The target is a CARDB domain-containing protein from a Planctomycetales bacterium.

Target sequence: MVDGKGKTESKGPAQVELGEIICVPDSASMQATLTVRYTVTLVKTPGFEENIFSTHVYINDVDVGGGTSESTDATRADQVVVTYVWTGSVACGATYKIKAKALVTGPFYSDEVDKECGDC

Starting binder sequence: SFEALVAKAEQAENMTIPELRVVLGQLEASIIRLRRELRRKQGNAIDSTETQRRIDILISHAENAADILEEREQ

Co-folded model of the target and the binder:
Amino acid sequence: MVDGKGKTESKGPAQVELGEIICVPDSASMQATLTVRYTVTLVKTPGFEENIFSTHVYINDVDVGGGTSESTDATRADQVVVTYVWTGSVACGATYKIKAKALVTGPFYSDEVDKECGDC
Amino acid sequence: SFEALVAKAEQAENMTIPELRVVLGQLEASIIRLRRELRRKQGNAIDSTETQRRIDILISHAENAADILEEREQ
Repeated sequence: MVDGKGKTESKGPAQVELGEIICVPDSASMQATLTVRYTVTLVKTPGFEENIFSTHVYINDVDVGGGTSESTDATRADQVVVTYVWTGSVACGATYKIKAKALVTGPFYSDEVDKECGDC
Repeated sequence: SFEALVAKAEQAENMTIPELRVVLGQLEASIIRLRRELRRKQGNAIDSTETQRRIDILISHAENAADILEEREQ
């Protein structure tokens, strides 16, 4: 019986993943609206939401702040997934390198993704 | 106390890796306590505002300490 061993050690305390990324150019403003969704997956413990101290989105390595929590999926017994959304204005016609970060019991980062925002 | 923890955290640049881990843990524990306290106040706006301000300050210090720790462990 190795039930508890598999739960406690192989996964680490948190994971940050980028989700849907949408960039909508607007010729009237000559700017694009960039929306970045990302998730923080935690081990399920009492008061799990208190363990996410902050989140941040980086656009071309610039910290643009954290999004707001959009939803929480606590339906599984062993994990919780909190979804965040960040929205902001960026220049049209460029590709943006995007990464997210959460401070939990230390910093956790997503992979980096390049997102093209089309011409206005 | 809140003030003592903040004063300690302001010295993060001068701390060793073990000291950074300790102060980061203290910051995190304090944030958790204050968040629980915030929920118990059931939306009392005046009390909630001060508690939230303290949480924001502690998060800023935790971010700083964590950044320094990450840099030194690289």

All structures and outcomes here are computed predictions, and none has been tested by experiment.

## Variant 1

The binder takes three replacements: I to V at position 59, E to M at 63 and D to H at 67. On its third helix, I59 rests against target F53, E63 hydrogen-bonds to target S54 and H56, and D67 forms a salt bridge with target K101. Predicted binding is reduced. No reliable complex emerges, possibly because two polar anchors go at once.

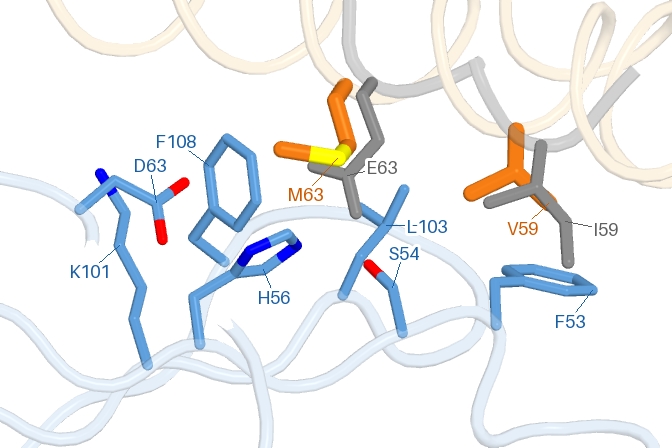
E to M at position 63 and I to V at 59 near target F53, S54, H56 and K101, with old side chains gray, new ones orange and target residues blue. Each close-up shows one of several predicted models, with close polar atoms joined by dashes; the text follows the consensus of the predictions, so the two can differ.

## Variant 2

The replacements are S to A at position 30, S to K at 60 and N to R at 64, all at sites without lasting target contact. Predicted binding is essentially unchanged. The new side chains also stay out of the interface.

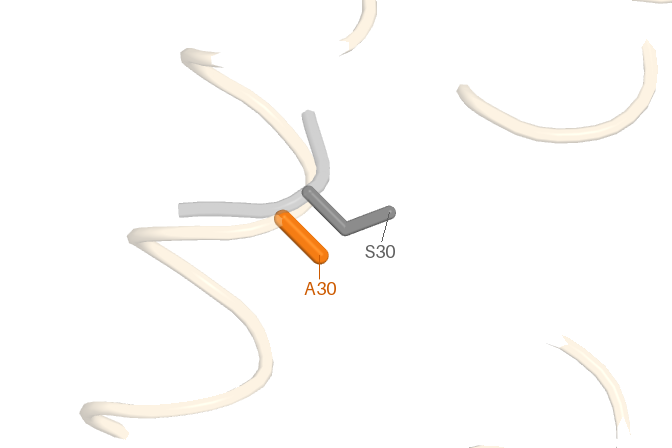
S to A at position 30, with no target residue nearby.

## Variant 3

This variant combines I to L at position 31, R to N at 39 and E to F at 63. The old residues respectively touch target F53, pair with target E50 and bond to target S54 and H56. The predicted loss is large. The binder's placement becomes uncertain, and no single replacement can be blamed.

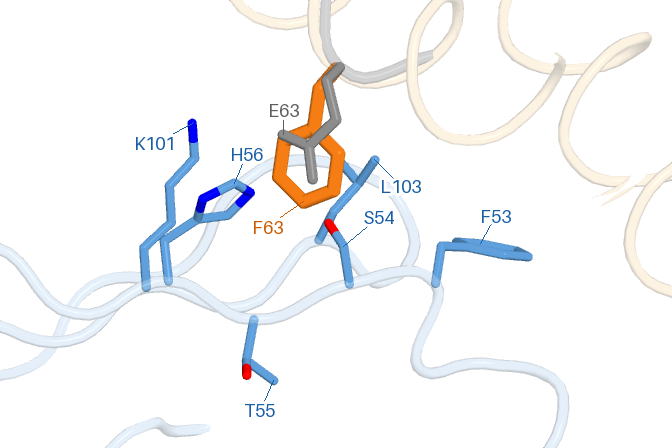
E to F at position 63, overlaid on the earlier pose near target S54 and H56.

## Variant 4

R to Q at position 35 joins A to E at 62 and E to L at 63. Binder R35 hydrogen-bonds to the target backbone at E50, I52 and F53, while A62 grazes target L103 and E63 bonds to target S54 and H56. Computed binding goes down sharply. No dependable pose remains. Glutamine may be too short to reach that backbone, and leucine's side chain cannot hydrogen-bond.

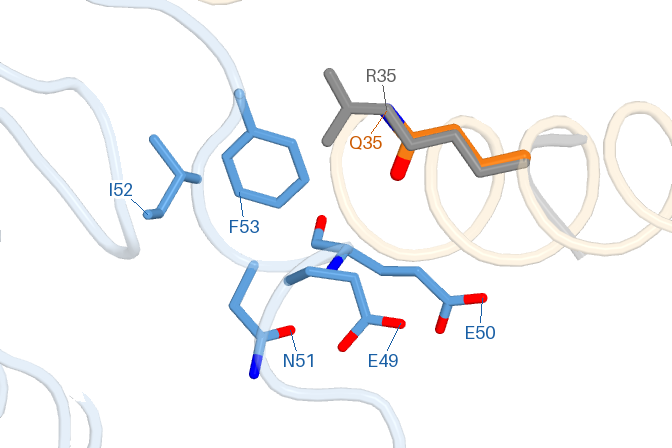
R to Q at position 35, overlaid on the earlier pose near target E50, I52 and F53.

## Variant 5

The replacements are I to V at position 32, E to V at 63 and E to D at 70. On the target, the first old residue contacts F53, the second S54, H56 and L103, and the third Y109. The calculation strongly disfavors the variant. It finds no convincing pose, perhaps because all three side chains lose reach.

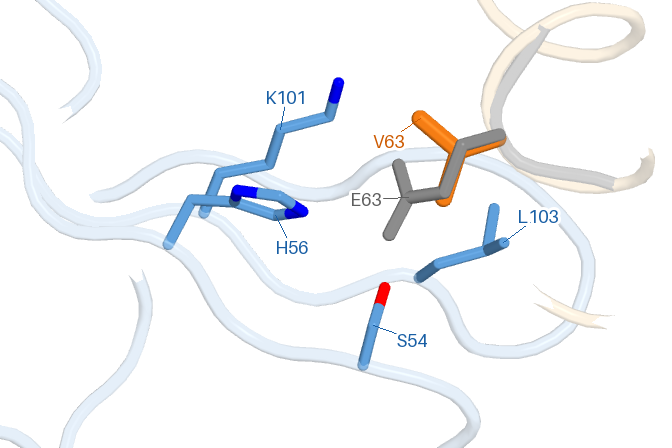
E to V at position 63, overlaid on the earlier pose near target S54, H56 and L103.

## Variant 6

E to D at position 63 shortens the acid that bonds to target S54 and H56 and lies against target L103. Predicted binding is improved, making this the best design so far. Binder D63 keeps both hydrogen-bond partners but no longer leans on L103. The shorter acid may hold these strand residues with less flexibility to lose.

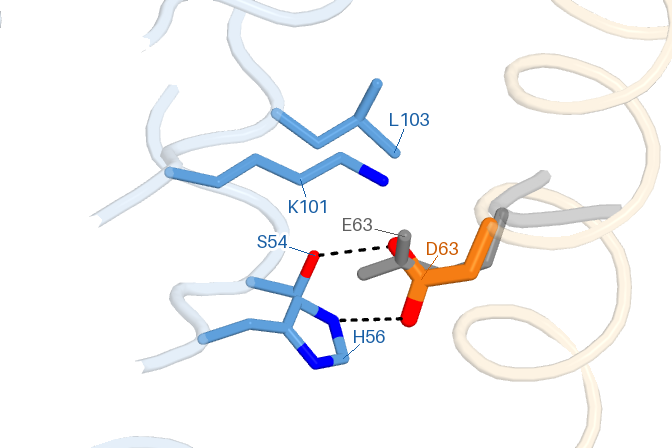
E to D at position 63 beside target S54, H56 and L103.

## Variant 7

E to D at position 28 comes with R to A at 36 and A to R at 62. Binder E28 lies against target F53, R36 forms a salt bridge with target E50, and A62 brushes target L103. A large predicted loss follows. The complex is poorly defined, and either the missing charge pair or the bulk at 62 could contribute.

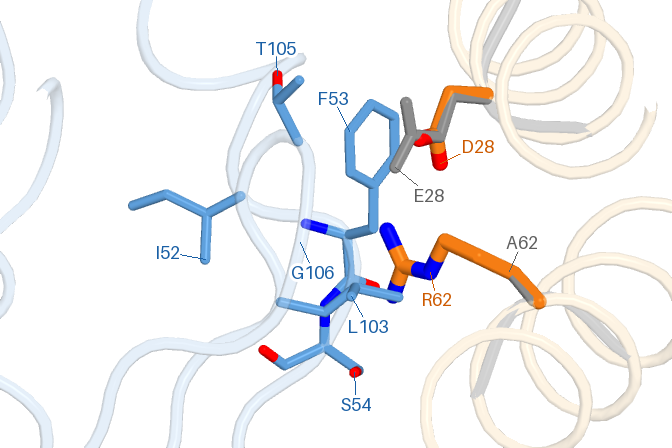
E to D at position 28 and A to R at 62, overlaid on the earlier pose near target F53 and L103.

## Variant 8

The binder takes A to E at position 4, A to G at 45 and D to E at 63. Only D63 steadily engages the target, at S54 and H56. Computed binding goes down. Glutamate keeps those partners, so the contacts explain little, though the result agrees with the earlier preference for aspartate.

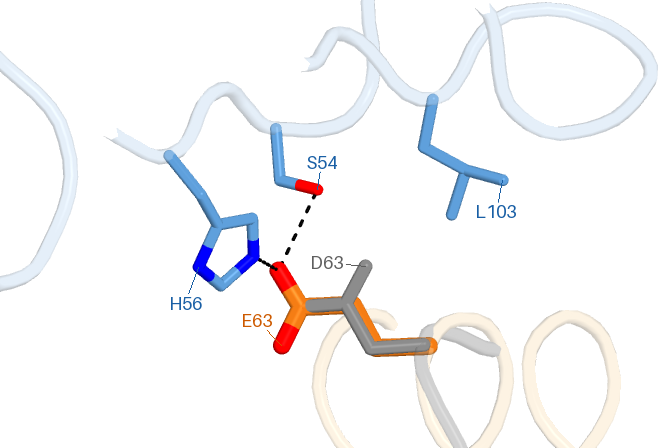
D to E at position 63 beside target S54 and H56.

## Variant 9

I to Q at position 31 replaces a side chain resting on target F53. The variant is predicted to bind far more weakly. This change alone leaves no reliable pose, suggesting that the aromatic ring needs a nonpolar neighbor here.

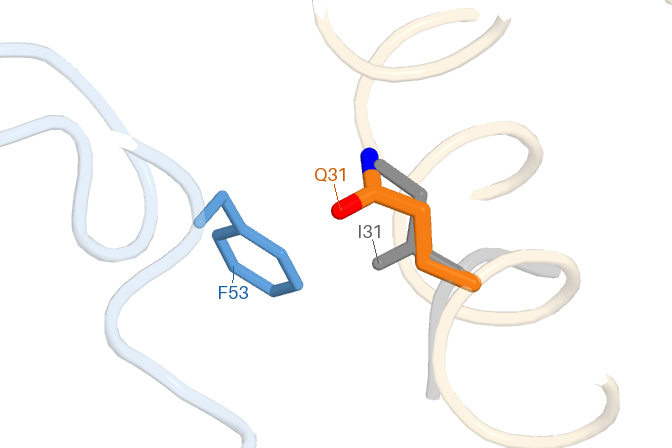
I to Q at position 31, overlaid on the earlier pose beside target F53.

## Variant 10

The replacements are E to K at position 28, I to G at 59 and N to R at 64. Binder E28 contacts target F53, I59 now only skims target F53 and S54, and N64 has no steady partner. The calculation favors this set, and all three carry forward. Binder K28 still meets F53 and adds hydrogen bonds to the target backbone at V104 and T105. That grip on the loop plausibly outweighs losses elsewhere, including the bond from binder E70 to target Y109, but its effect is not isolated.

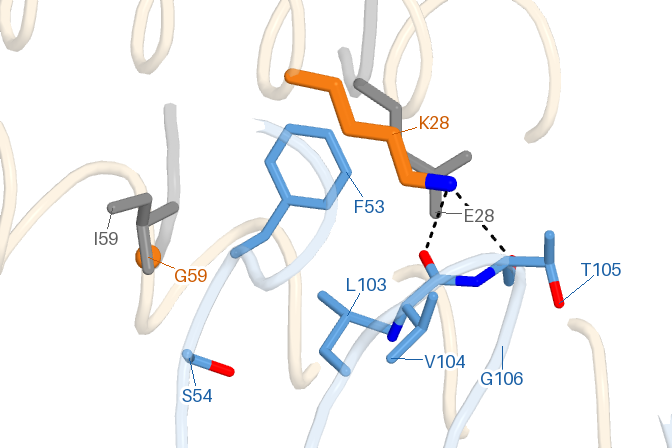
E to K at position 28 and I to G at 59 near target F53, V104 and T105.

## Variant 11

D to P at position 63 replaces the partner of target S54 and H56. Predicted binding is greatly reduced. The binder has no settled placement, probably because proline cannot make those hydrogen bonds and disrupts helices.

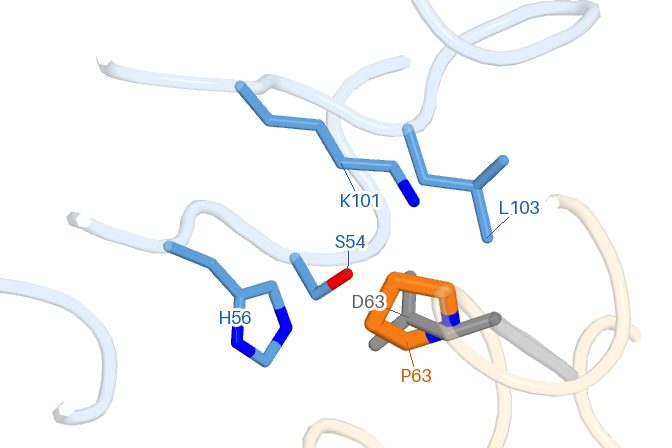
D to P at position 63 near target S54 and H56.

## Variant 12

K to Y at position 28 accompanies G to I at 59 and I to L at 68. Binder K28 engages target F53, V104 and T105, G59 grazes target S54, and I68 has no lasting contact. The result is a predicted gain and becomes the best design so far. Binder Y28 keeps lysine's contacts and adds packing against target L103 and T105, while I59 and L68 make little or no contact. A ring tipped with a hydroxyl likely suits this mix of nonpolar surface and exposed backbone, although the other replacements may contribute.

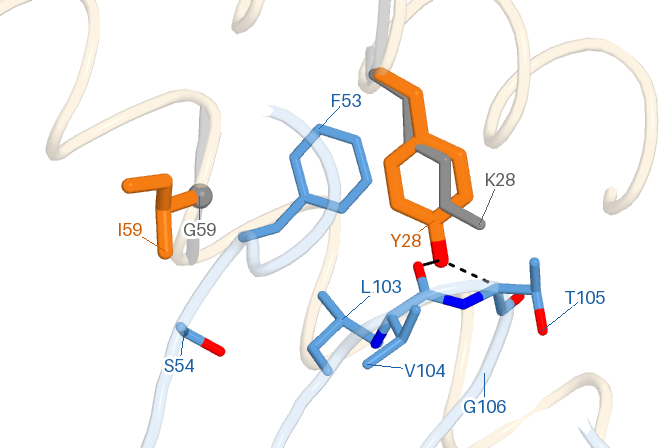
K to Y at position 28 and G to I at 59 near target F53, L103 and T105, with the old binder overlaid on the new pose.

## Variant 13

This variant has L to S at position 24, Y to I at 28 and D to I at 63. Binder L24 brushes target T105, Y28 bonds to the same loop, and D63 bonds to target S54 and H56. Computed binding goes down steeply. No trustworthy pose remains, plausibly because neither isoleucine can supply the lost hydrogen bonds.

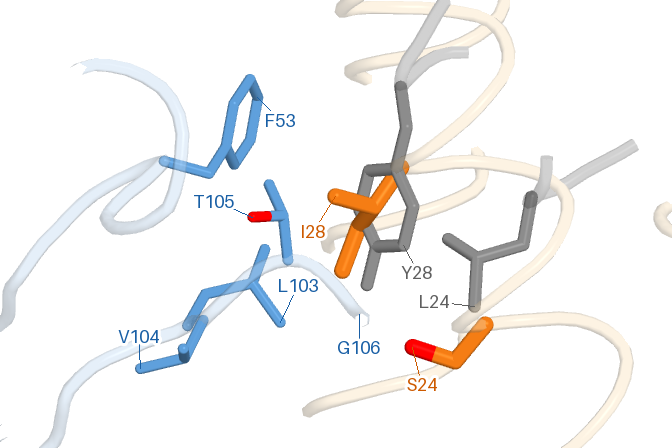
Y to I at position 28 and L to S at 24 near target F53, V104 and T105.

## Variant 14

I to R at position 32 alters a residue nestled against target E50 and F53. Predicted binding stays about level, so isoleucine is kept. Arginine preserves both contacts and adds a hydrogen bond to target N51. Its long carbon chain probably stands in for isoleucine.

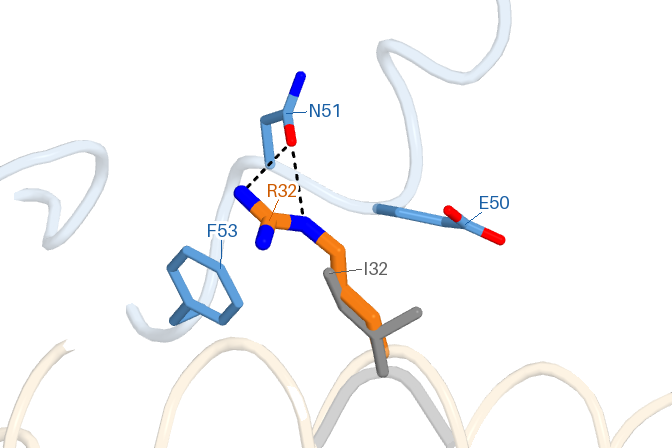
I to R at position 32 beside target E50, N51 and F53.

## Variant 15

L to A at position 24 trims a residue in light contact with target T105. The variant is predicted to bind more weakly. That contact disappears, as does the bond from binder Y28 to target V104, though binder R35 and R36 regain contacts with target E50. Leucine may help position the tyrosine.

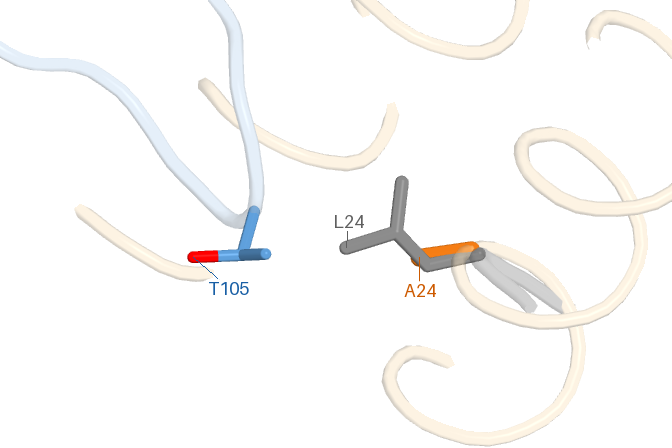
L to A at position 24 near target T105.

## Variant 16

The replacements are R to E at position 36, I to V at 59 and E to L at 70. Binder R36 pairs with target E50, I59 skims target F53 and S54, and E70 now rests on target P107. The predicted loss is large. Binder V59 and L70 keep their predecessors' contacts, but E36 disengages. Repulsion from target E50 is a likely cause, and a new salt bridge between binder D63 and target K101 does not compensate.

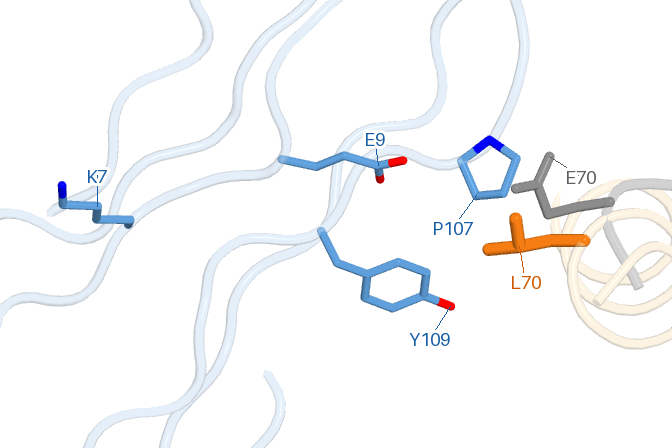
E to L at position 70 near target P107 and Y109.

## Variant 17

I to S at position 32 changes the residue lying against target E50 and F53. It is strongly disfavored by the calculation. Serine hardly reaches either, and binder Y28 loses its bond to target V104. Since arginine is tolerated, this site seems to need sufficient packing surface.

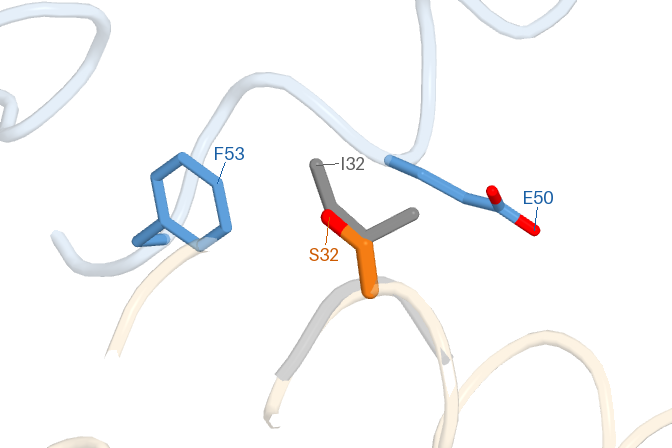
I to S at position 32 near target E50 and F53, with the old binder overlaid on the new pose.

## Variant 18

A to L at position 62 enlarges a residue that just reaches target L103. Predicted binding is sharply reduced. Leucine presses against target F53 and L103, but binder Y28 loses its packing with L103 and its bond to target V104, and binder I32 leaves target E50. The added bulk appears to displace better contacts.

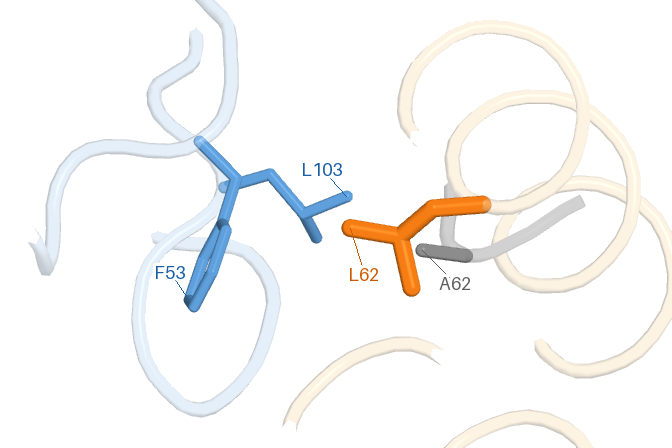
A to L at position 62 beside target F53 and L103.

## The resulting design

The best design overall is variant 12, predicted to bind far more tightly than the start. It carries E to Y at position 28, E to D at 63, N to R at 64 and I to L at 68.

Final sequence: SFEALVAKAEQAENMTIPELRVVLGQLYASIIRLRRELRRKQGNAIDSTETQRRIDILISHADRAADLLEEREQ

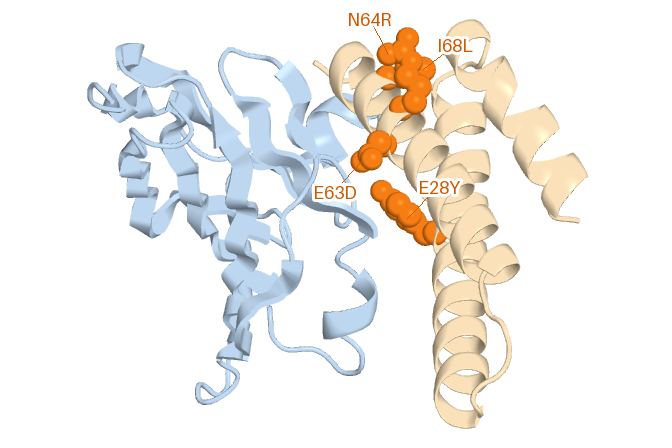
The final complex, with the target pale blue, the binder pale orange and side chains that differ from the start as orange spheres.

The predictions favor a binder whose second helix surrounds target F53, with a nonpolar residue at 31, a substantial side chain at 32, and a tyrosine at 28 that also bonds to the target backbone at V104 and T105. Leucine at 24 appears to support this arrangement. Binder R35 bonds to the target backbone and R36 pairs with target E50, though neither is tested alone.

On the third helix, the predictions favor aspartate at 63 for target S54 and H56, and a small residue at 62. Binder D67 keeps its salt bridge with target K101. The changes to avoid are glutamine at 31, a small polar residue at 32, bulk at 62, proline at 63 and, judging only from combined replacements, an acid at 36 or a hydrophobic residue at 63.